The target is an M15 family metallopeptidase from an unclassified Cryobacterium, possibly just one domain of the protein. The binding site is a largely hydrophobic surface near its C-terminus, and the binder is a 64-residue miniprotein.

Target sequence: MGASKAATKMLATYQAETGRRMQSQSAYRSYATQVSVYNASVRIRGVAATDKIIARPGTSEHQTGWAIDVSALPSNCSLSTCFANTHQGKWLSANAWRFGFLLRYPANKVAVTGYSFEPWHYRFVGPYLTTEMRRTGFTTLEEFFRLPAAPSY

Starting binder: MERRSVEEISSGGRRFRVIVEKEDGIVRITVEINGNTTTFPLPDEFDESDEEILEIMASVLKQF

Here is the predicted structure of the unmutated complex.
Amino acid sequence: MGASKAATKMLATYQAETGRRMQSQSAYRSYATQVSVYNASVRIRGVAATDKIIARPGTSEHQTGWAIDVSALPSNCSLSTCFANTHQGKWLSANAWRFGFLLRYPANKVAVTGYSFEPWHYRFVGPYLTTEMRRTGFTTLEEFFRLPAAPSY
Amino acid sequence: MERRSVEEISSGGRRFRVIVEKEDGIVRITVEINGNTTTFPLPDEFDESDEEILEIMASVLKQF
Repeated sequence: MGASKAATKMLATYQAETGRRMQSQSAYRSYATQVSVYNASVRIRGVAATDKIIARPGTSEHQTGWAIDVSALPSNCSLSTCFANTHQGKWLSANAWRFGFLLRYPANKVAVTGYSFEPWHYRFVGPYLTTEMRRTGFTTLEEFFRLPAAPSY
Repeated sequence: MERRSVEEISSGGRRFRVIVEKEDGIVRITVEINGNTTTFPLPDEFDESDEEILEIMASVLKQF
């Protein structure tokens, strides 16, 4: 299941289970879609012009298309740490793993991830990985894979 | 071992290997990073192909 289908399913499941709504605020783009967009532009304007306006496939984090920023409907605490305390934020923290989404930058893990708490920012990593991380109690990819911690701040 | 798919990924100056194996009807995913290995099962409810699994893992590992 791709990230787009998983996100759609997660948002729809939230509404079906609770009667409340949430939405994705950030665009994502799969590698295949980025290849298509890039090549179409190259055919029209050539490589040099395309490189000024469209990133080559695989060259930026946005081109992976695997992360979303979630917000409540109606709007409440968008892109803010108070999102963690909304019904949507609480449901996501308990349920996003079912759909392969990981809270990428959890609270109190700045030294590990290099980023402050972002309760709205979910990354698709696949349900097998989220299931195992939940089973083992690891909340960061860095800890789960035993990677070096980010520099201390 | 009924199947094995292997992909190597280089990102951030590190090498990663992703290995998908099936043995005795169980599919397992192993991620190897600088000599550290992490192995976890593919739960029965998931029917992704090896190629799909490798694509997702490559996406995850390119973050590092």

The site centers on the target's helical residues Tyr128, Leu129, Leu141, Phe144 and Phe145, bordered by Trp66, Arg123 to Pro127, and the loop from Arg146 to Pro148. The binder covers it with its third and fourth strands and its helix. All structures and effects on binding here come from computer prediction, not experiment. Each design is built on the running best and compared with it.

## Design 1: F46Y

The binder's Phe46 sits in the loop before the helix, resting on the target's Pro127 and Tyr128. Swapping it for tyrosine is predicted to be harmless, with no real gain. Tyr46 keeps Pro127 but lets go of Tyr128, so the added hydroxyl seems to offer nothing useful. The starting binder remains the running best.

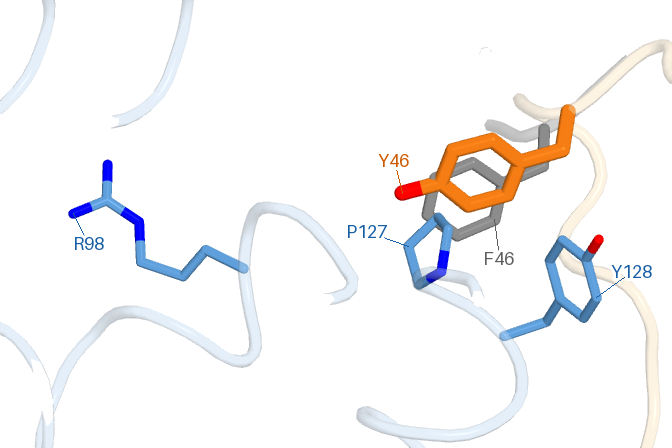
F46Y near the target's Arg98, Pro127 and Tyr128, with the old side chain in gray, the new one in orange and target residues in blue. The close-ups each come from a single predicted structure, whose polar contacts are dashed; the text goes by what most predictions agree on, which may be fewer bonds.

## Design 2: I56T

Ile56, on the binder's helix, lies against the target's Phe124 and Val125. Threonine here is predicted to be very helpful, and this becomes the running best. Thr56 holds on to Val125, and the binder's Met57 now reaches the target's Tyr128. Threonine is branched like isoleucine but smaller and more polar, which may let the helix settle better against this edge of the site.

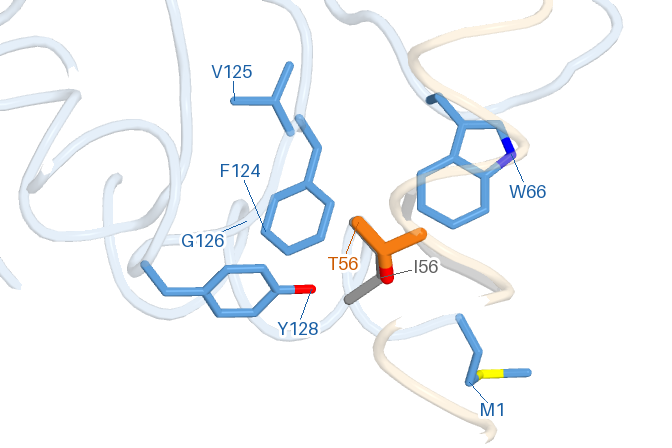
I56T with the target's Met1, Trp66, Phe124, Val125, Gly126 and Tyr128.

## Design 3: F46Y and Q63P

F46Y returns at the Pro127 and Tyr128 contact, joined by a swap of the binder's Gln63, which hydrogen-bonds to the target's Arg104 and leans on Arg123. The pair is predicted to be very harmful and is dropped. Tyr46 again keeps only Pro127, while Pro63 loses the hydrogen bond and just grazes Arg123. Since F46Y made little difference earlier, proline is the likelier cause: it has no backbone NH and could distort the end of the helix.

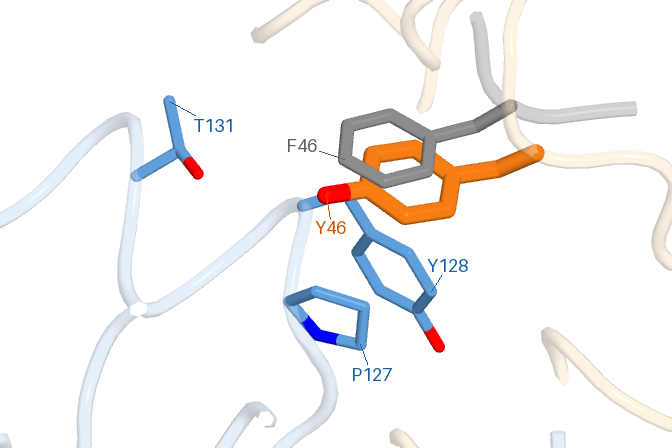
F46Y beside the target's Pro127, Tyr128 and Thr131.

## Design 4: N36A and L61F

In the binder, Asn36 on the fourth strand only brushes the target's Arg146, and Leu61 on the helix only brushes Phe145. Together the swaps are predicted to be harmless but no improvement, so neither is kept. Ala36 remains marginal, while Phe61 makes proper contact with Phe145. Either that aromatic contact adds little or the two effects cancel.

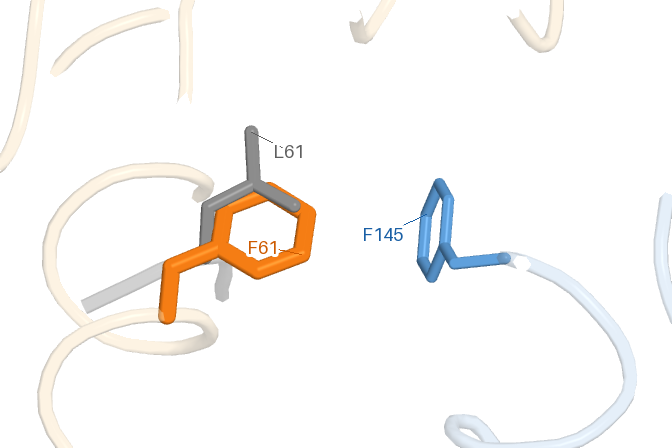
L61F next to the target's Phe145.

## Design 5: I9E and N34D

Neither the binder's Ile9, on the first strand, nor Asn34, in a loop, has a lasting contact with the target. Making both acidic is predicted to be helpful, and both carry forward in the new running best. Glu9 stays off the interface, while Asp34 meets the target's Pro148. The binder's Asn36 now hydrogen-bonds to the Arg146 backbone and Leu61 settles on Phe145, although Gln63 leaves Arg123. A closer fit along the target's C-terminal loop may contribute, but this design cannot separate the swaps.

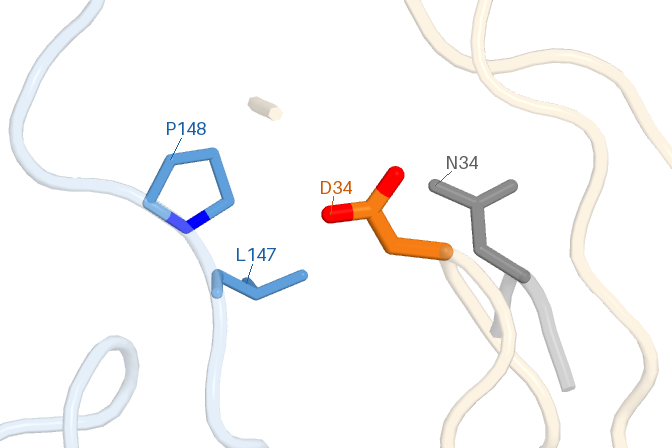
N34D by the target's Leu147 and Pro148.

## Design 6: R14A and L42I

The binder's Arg14, on the second strand, skims the target's Pro148, and Leu42, on the fourth, rests on Tyr128. The combination is predicted to be harmless, leaving the running best unchanged. Ala14 has no stable contact, while Ile42 reaches Tyr128, Thr131 and Glu132. Tyr128 gains the binder's Val27 and hydrogen bonds from Asp44 and the Phe46 backbone, but loses Glu48 and Met57. It looks like an even trade.

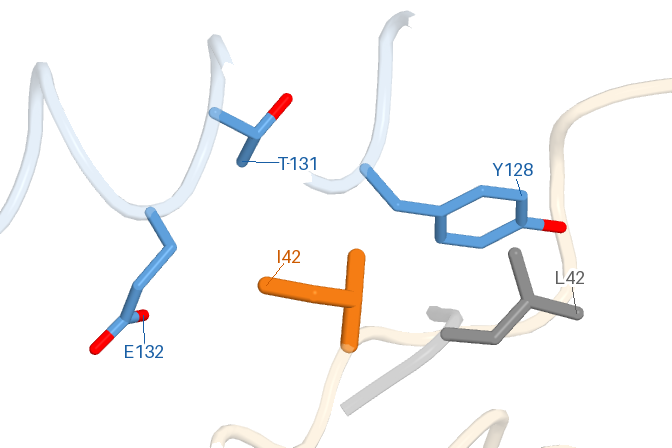
L42I with the target's Tyr128, Thr131 and Glu132.

## Design 7: D34N

The binder's Asp34, which touches the target's Pro148, goes back to asparagine. This reversal is predicted to be harmless, and the running best keeps Asp34. Asn34 touches Pro148 too, so the charge appears unnecessary. That points toward I9E as the source of the gain in design 5, though the contacts do not show how it would act.

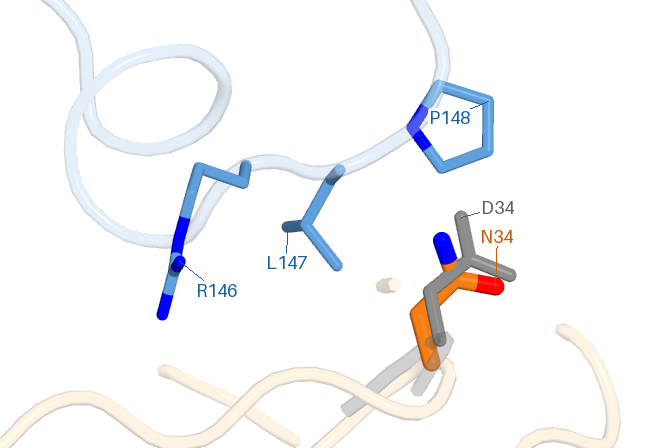
D34N alongside the target's Arg146, Leu147 and Pro148.

## Design 8: F40L and I53V

Phe40, on the binder's fourth strand, nestles among the target's Tyr128, Leu129, Glu132 and Phe144, while Ile53 on the helix touches Tyr128. Shrinking both is predicted to be harmful, and they are restored. Val53 still reaches Tyr128, but Leu40 does not, and the binder's Glu48 and Met57 lose it too. The smaller side chains probably leave the space around that ring underfilled, though the cost cannot be assigned to either one.

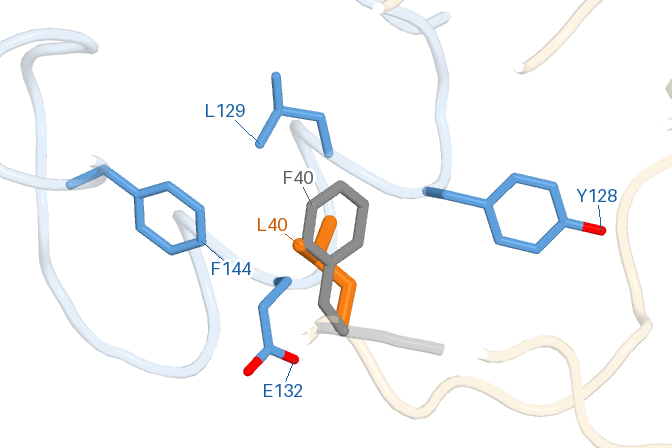
F40L among the target's Tyr128, Leu129, Glu132 and Phe144.

## Design 9: R14E and I29V

These swaps alter the binder's Arg14, at the fringe of the target's Pro148, and Ile29, which meets Tyr128 from the third strand. The result is predicted to be very harmful and is discarded. Neither Glu14 nor Val29 keeps a consistent target contact. Removing Arg14 was tolerated in design 6, which casts suspicion on the shortened residue 29, but a negative charge at 14 could also be responsible.

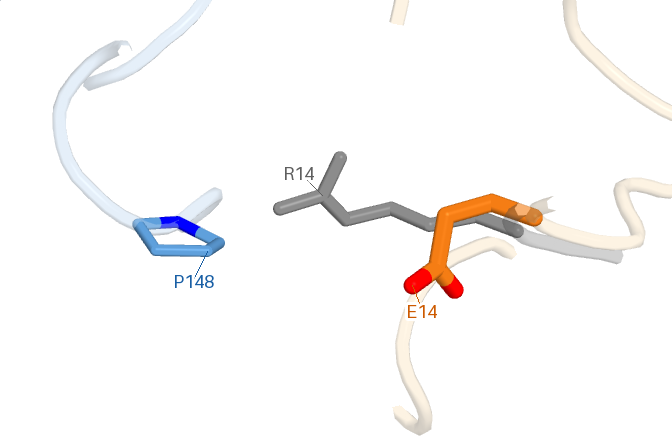
R14E near the target's Pro148.

## Design 10: L61F

This time the binder's Leu61 is swapped alone, and it starts out in full contact with the target's Phe145. The swap is predicted to be harmful, so leucine stays. Phe61 still meets Phe145, as Phe40 now does, but hydrogen bonds from Glu48 to the target's Met1 backbone and from Gln63 to Arg104 disappear. The ring may be tolerable when there is slack, as in design 4, yet awkward once leucine already fits.

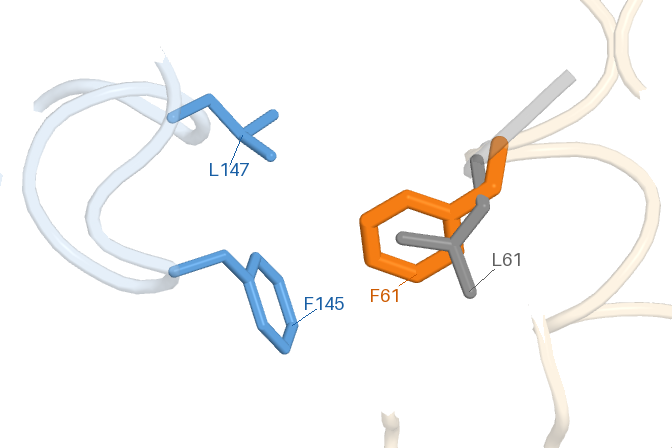
L61F against the target's Phe145 and Leu147.

## Design 11: F64I

The binder's last residue, Phe64, lies on the target's Leu141, Glu142 and Leu147. Isoleucine in its place is predicted to be very harmful and is not retained. Ile64 keeps the leucines but misses Glu142. Farther up the helix, Glu55 loses the target's Trp66, and Thr56 loses Phe124 and Val125. The broad ring may anchor the whole helix in a way a compact, branched side chain cannot.

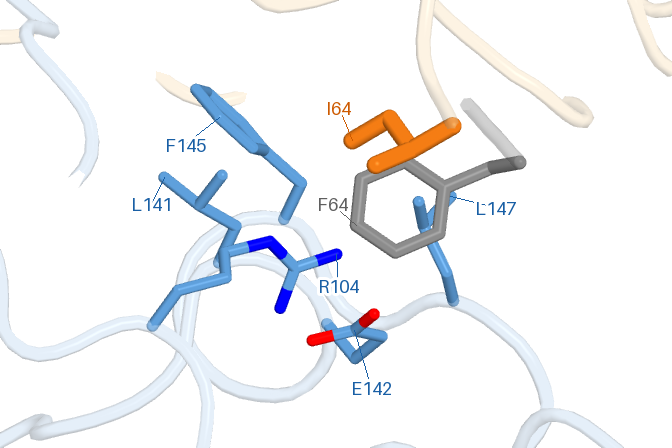
F64I with the target's Arg104, Leu141, Glu142, Phe145 and Leu147.

## Design 12: D47N and T56I

The binder's loop residue Asp47 has no regular target partner, while Thr56 at this stage touches Trp66, Phe124 and Val125. Swapping both is predicted to be harmful, so the running best stands. Asn47 remains out of contact and Ile56 has the same neighbors as threonine, but Met57 slips off Tyr128. This agrees with design 2 in favoring threonine, although D47N may share the cost.

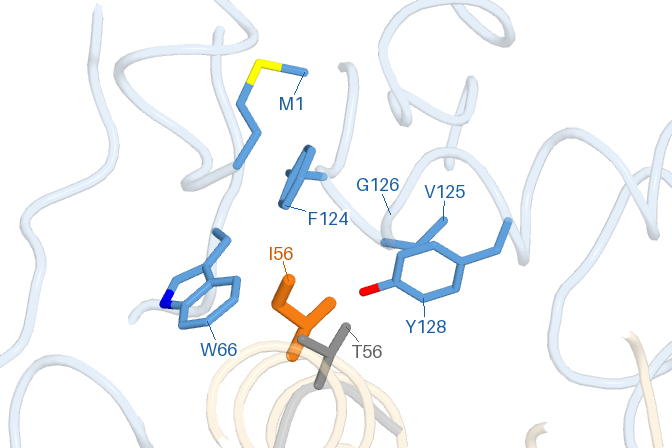
T56I amid the target's Met1, Trp66, Phe124, Val125, Gly126 and Tyr128.

## Design 13: R14K and V60M

Alongside the binder's Arg14, with its faint Pro148 contact, this design changes Val60, which sits between the helix and the target's Val125 and Leu141. The prediction is that the pair is very harmful, and neither swap survives. Lys14 rests on Pro148, and Met60 adds Leu129 and Phe145 to valine's partners. Methionine may be crowding a space suited to valine, though the lysine cannot be excluded as a cause.

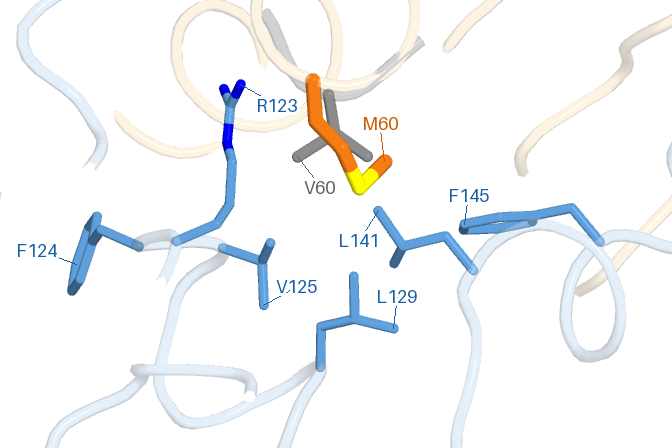
V60M surrounded by the target's Arg123, Phe124, Val125, Leu129, Leu141 and Phe145.

## Design 14: F64M

The binder's Phe64, on the target's Leu141, Glu142 and Leu147, now becomes methionine. This is predicted to be harmful, and phenylalanine is kept. Met64 reaches all the same residues, but neighboring Gln63 loses its hydrogen bond to Arg104. A flexible chain apparently covers this patch better than isoleucine does, yet less well than a flat, rigid ring.

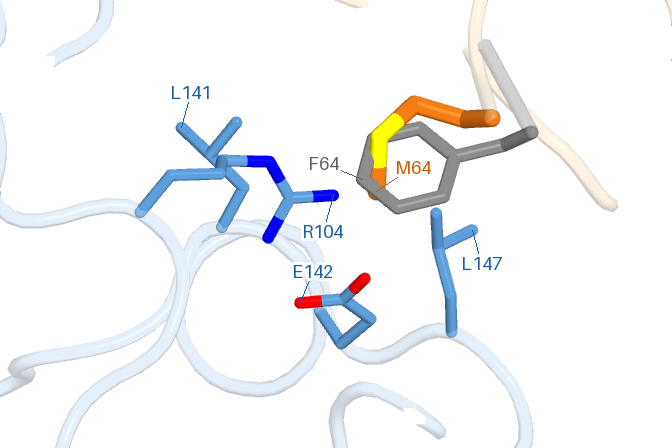
F64M with the target's Arg104, Leu141, Glu142 and Leu147.

## Design 15: R14K and E48Q

R14K, beside the target's Pro148, is now paired with a swap of the binder's loop residue Glu48, which hydrogen-bonds to the Met1 backbone and touches Tyr128. The two are predicted to be harmful together and are left behind. Lys14 again meets Pro148, and Gln48 keeps Tyr128 but loses Met1. That bond also vanished in designs 6 and 7 without a net penalty, so the lost charge or the lysine may matter more.

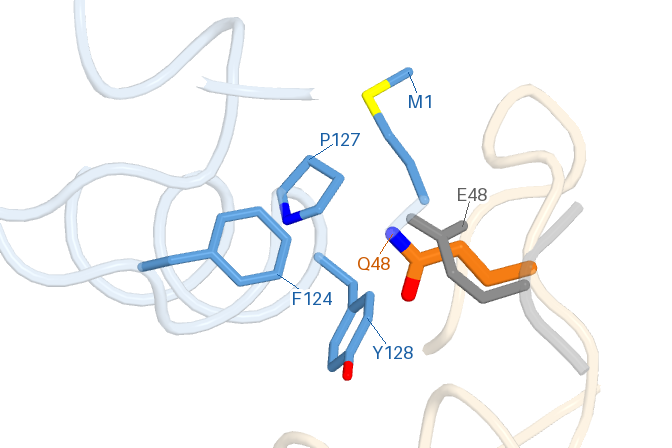
E48Q near the target's Met1, Phe124, Pro127 and Tyr128.

## Design 16: P41S and L42V

On the binder's fourth strand, Pro41 lightly touches the target's Tyr128 and Glu132, and Leu42 rests on Tyr128. These swaps are predicted to be helpful, giving a new running best. Ser41 only grazes Glu132, while Val42 contacts Tyr128 and Thr131. Tyr128 gains Val27 and hydrogen bonds from Asp44 and the Phe46 backbone but loses Met57, and Gln63 releases Arg104. Design 6 made similar gains without improving, so contacts alone do not explain this. Replacing proline and adding strand-favoring valine may give a more regular strand.

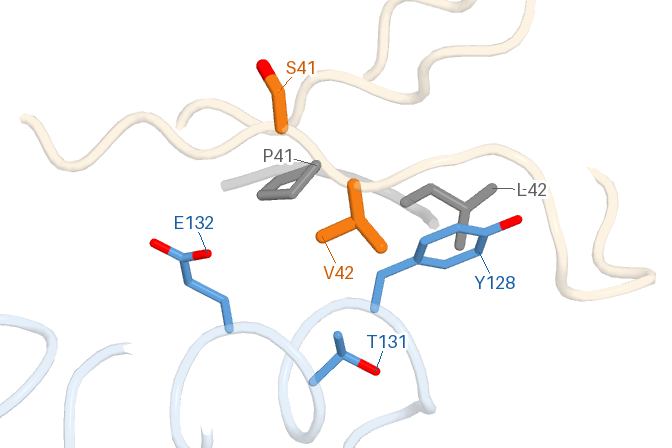
P41S and L42V by the target's Tyr128, Thr131 and Glu132, with the old binder overlaid on the new pose.

## The final binder

Design 16 is the best overall, carrying I9E, N34D, P41S, L42V and I56T. It is predicted to bind far better than the starting binder, with a confidently modelled interface.

Final sequence: MERRSVEEESSGGRRFRVIVEKEDGIVRITVEIDGNTTTFSVPDEFDESDEEILETMASVLKQF

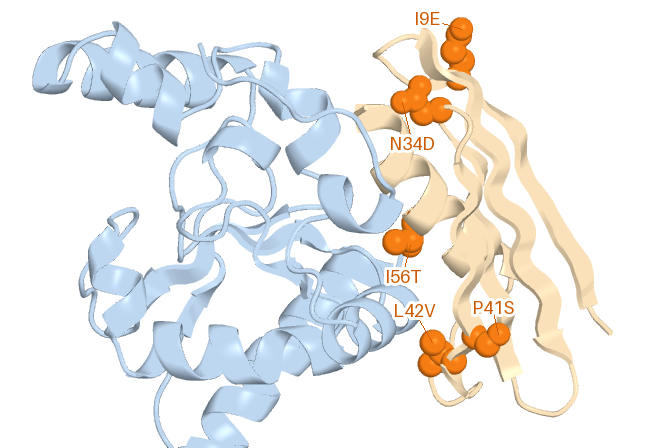
The final complex, with the target in pale blue, the binder in pale orange and side chains that differ from the start as orange spheres.

## What this target wants

The predictions favor a binder that encloses the target's Tyr128, using hydrophobic side chains at 27, 29, 40, 42, 46 and 53 and hydrogen bonds from Asp44 and the Phe46 backbone. Ile29, Phe40 and Ile53 are best left full-sized, although each was trimmed only alongside another swap. Serine and valine at 41 and 42 are favored as a pair.

Along the helix, the predictions favor small, polar threonine at 56 against the target's Trp66, Phe124 and Val125, compact valine at 60 against Val125 and Leu141, and leucine at 61 against Phe145. Position 64 wants phenylalanine over Leu141, Glu142 and Leu147. Ser59 hydrogen-bonds to the target's Arg123, and Asn36 and Thr37 to Arg146, though their individual value is untested.

Avoid aliphatic replacements for Phe64 and, on less direct evidence, proline at 63, extra bulk at 60, and lysine or glutamate at 14. Additional contacts alone are a poor guide, since several designs gain them while predicted binding stays level or falls.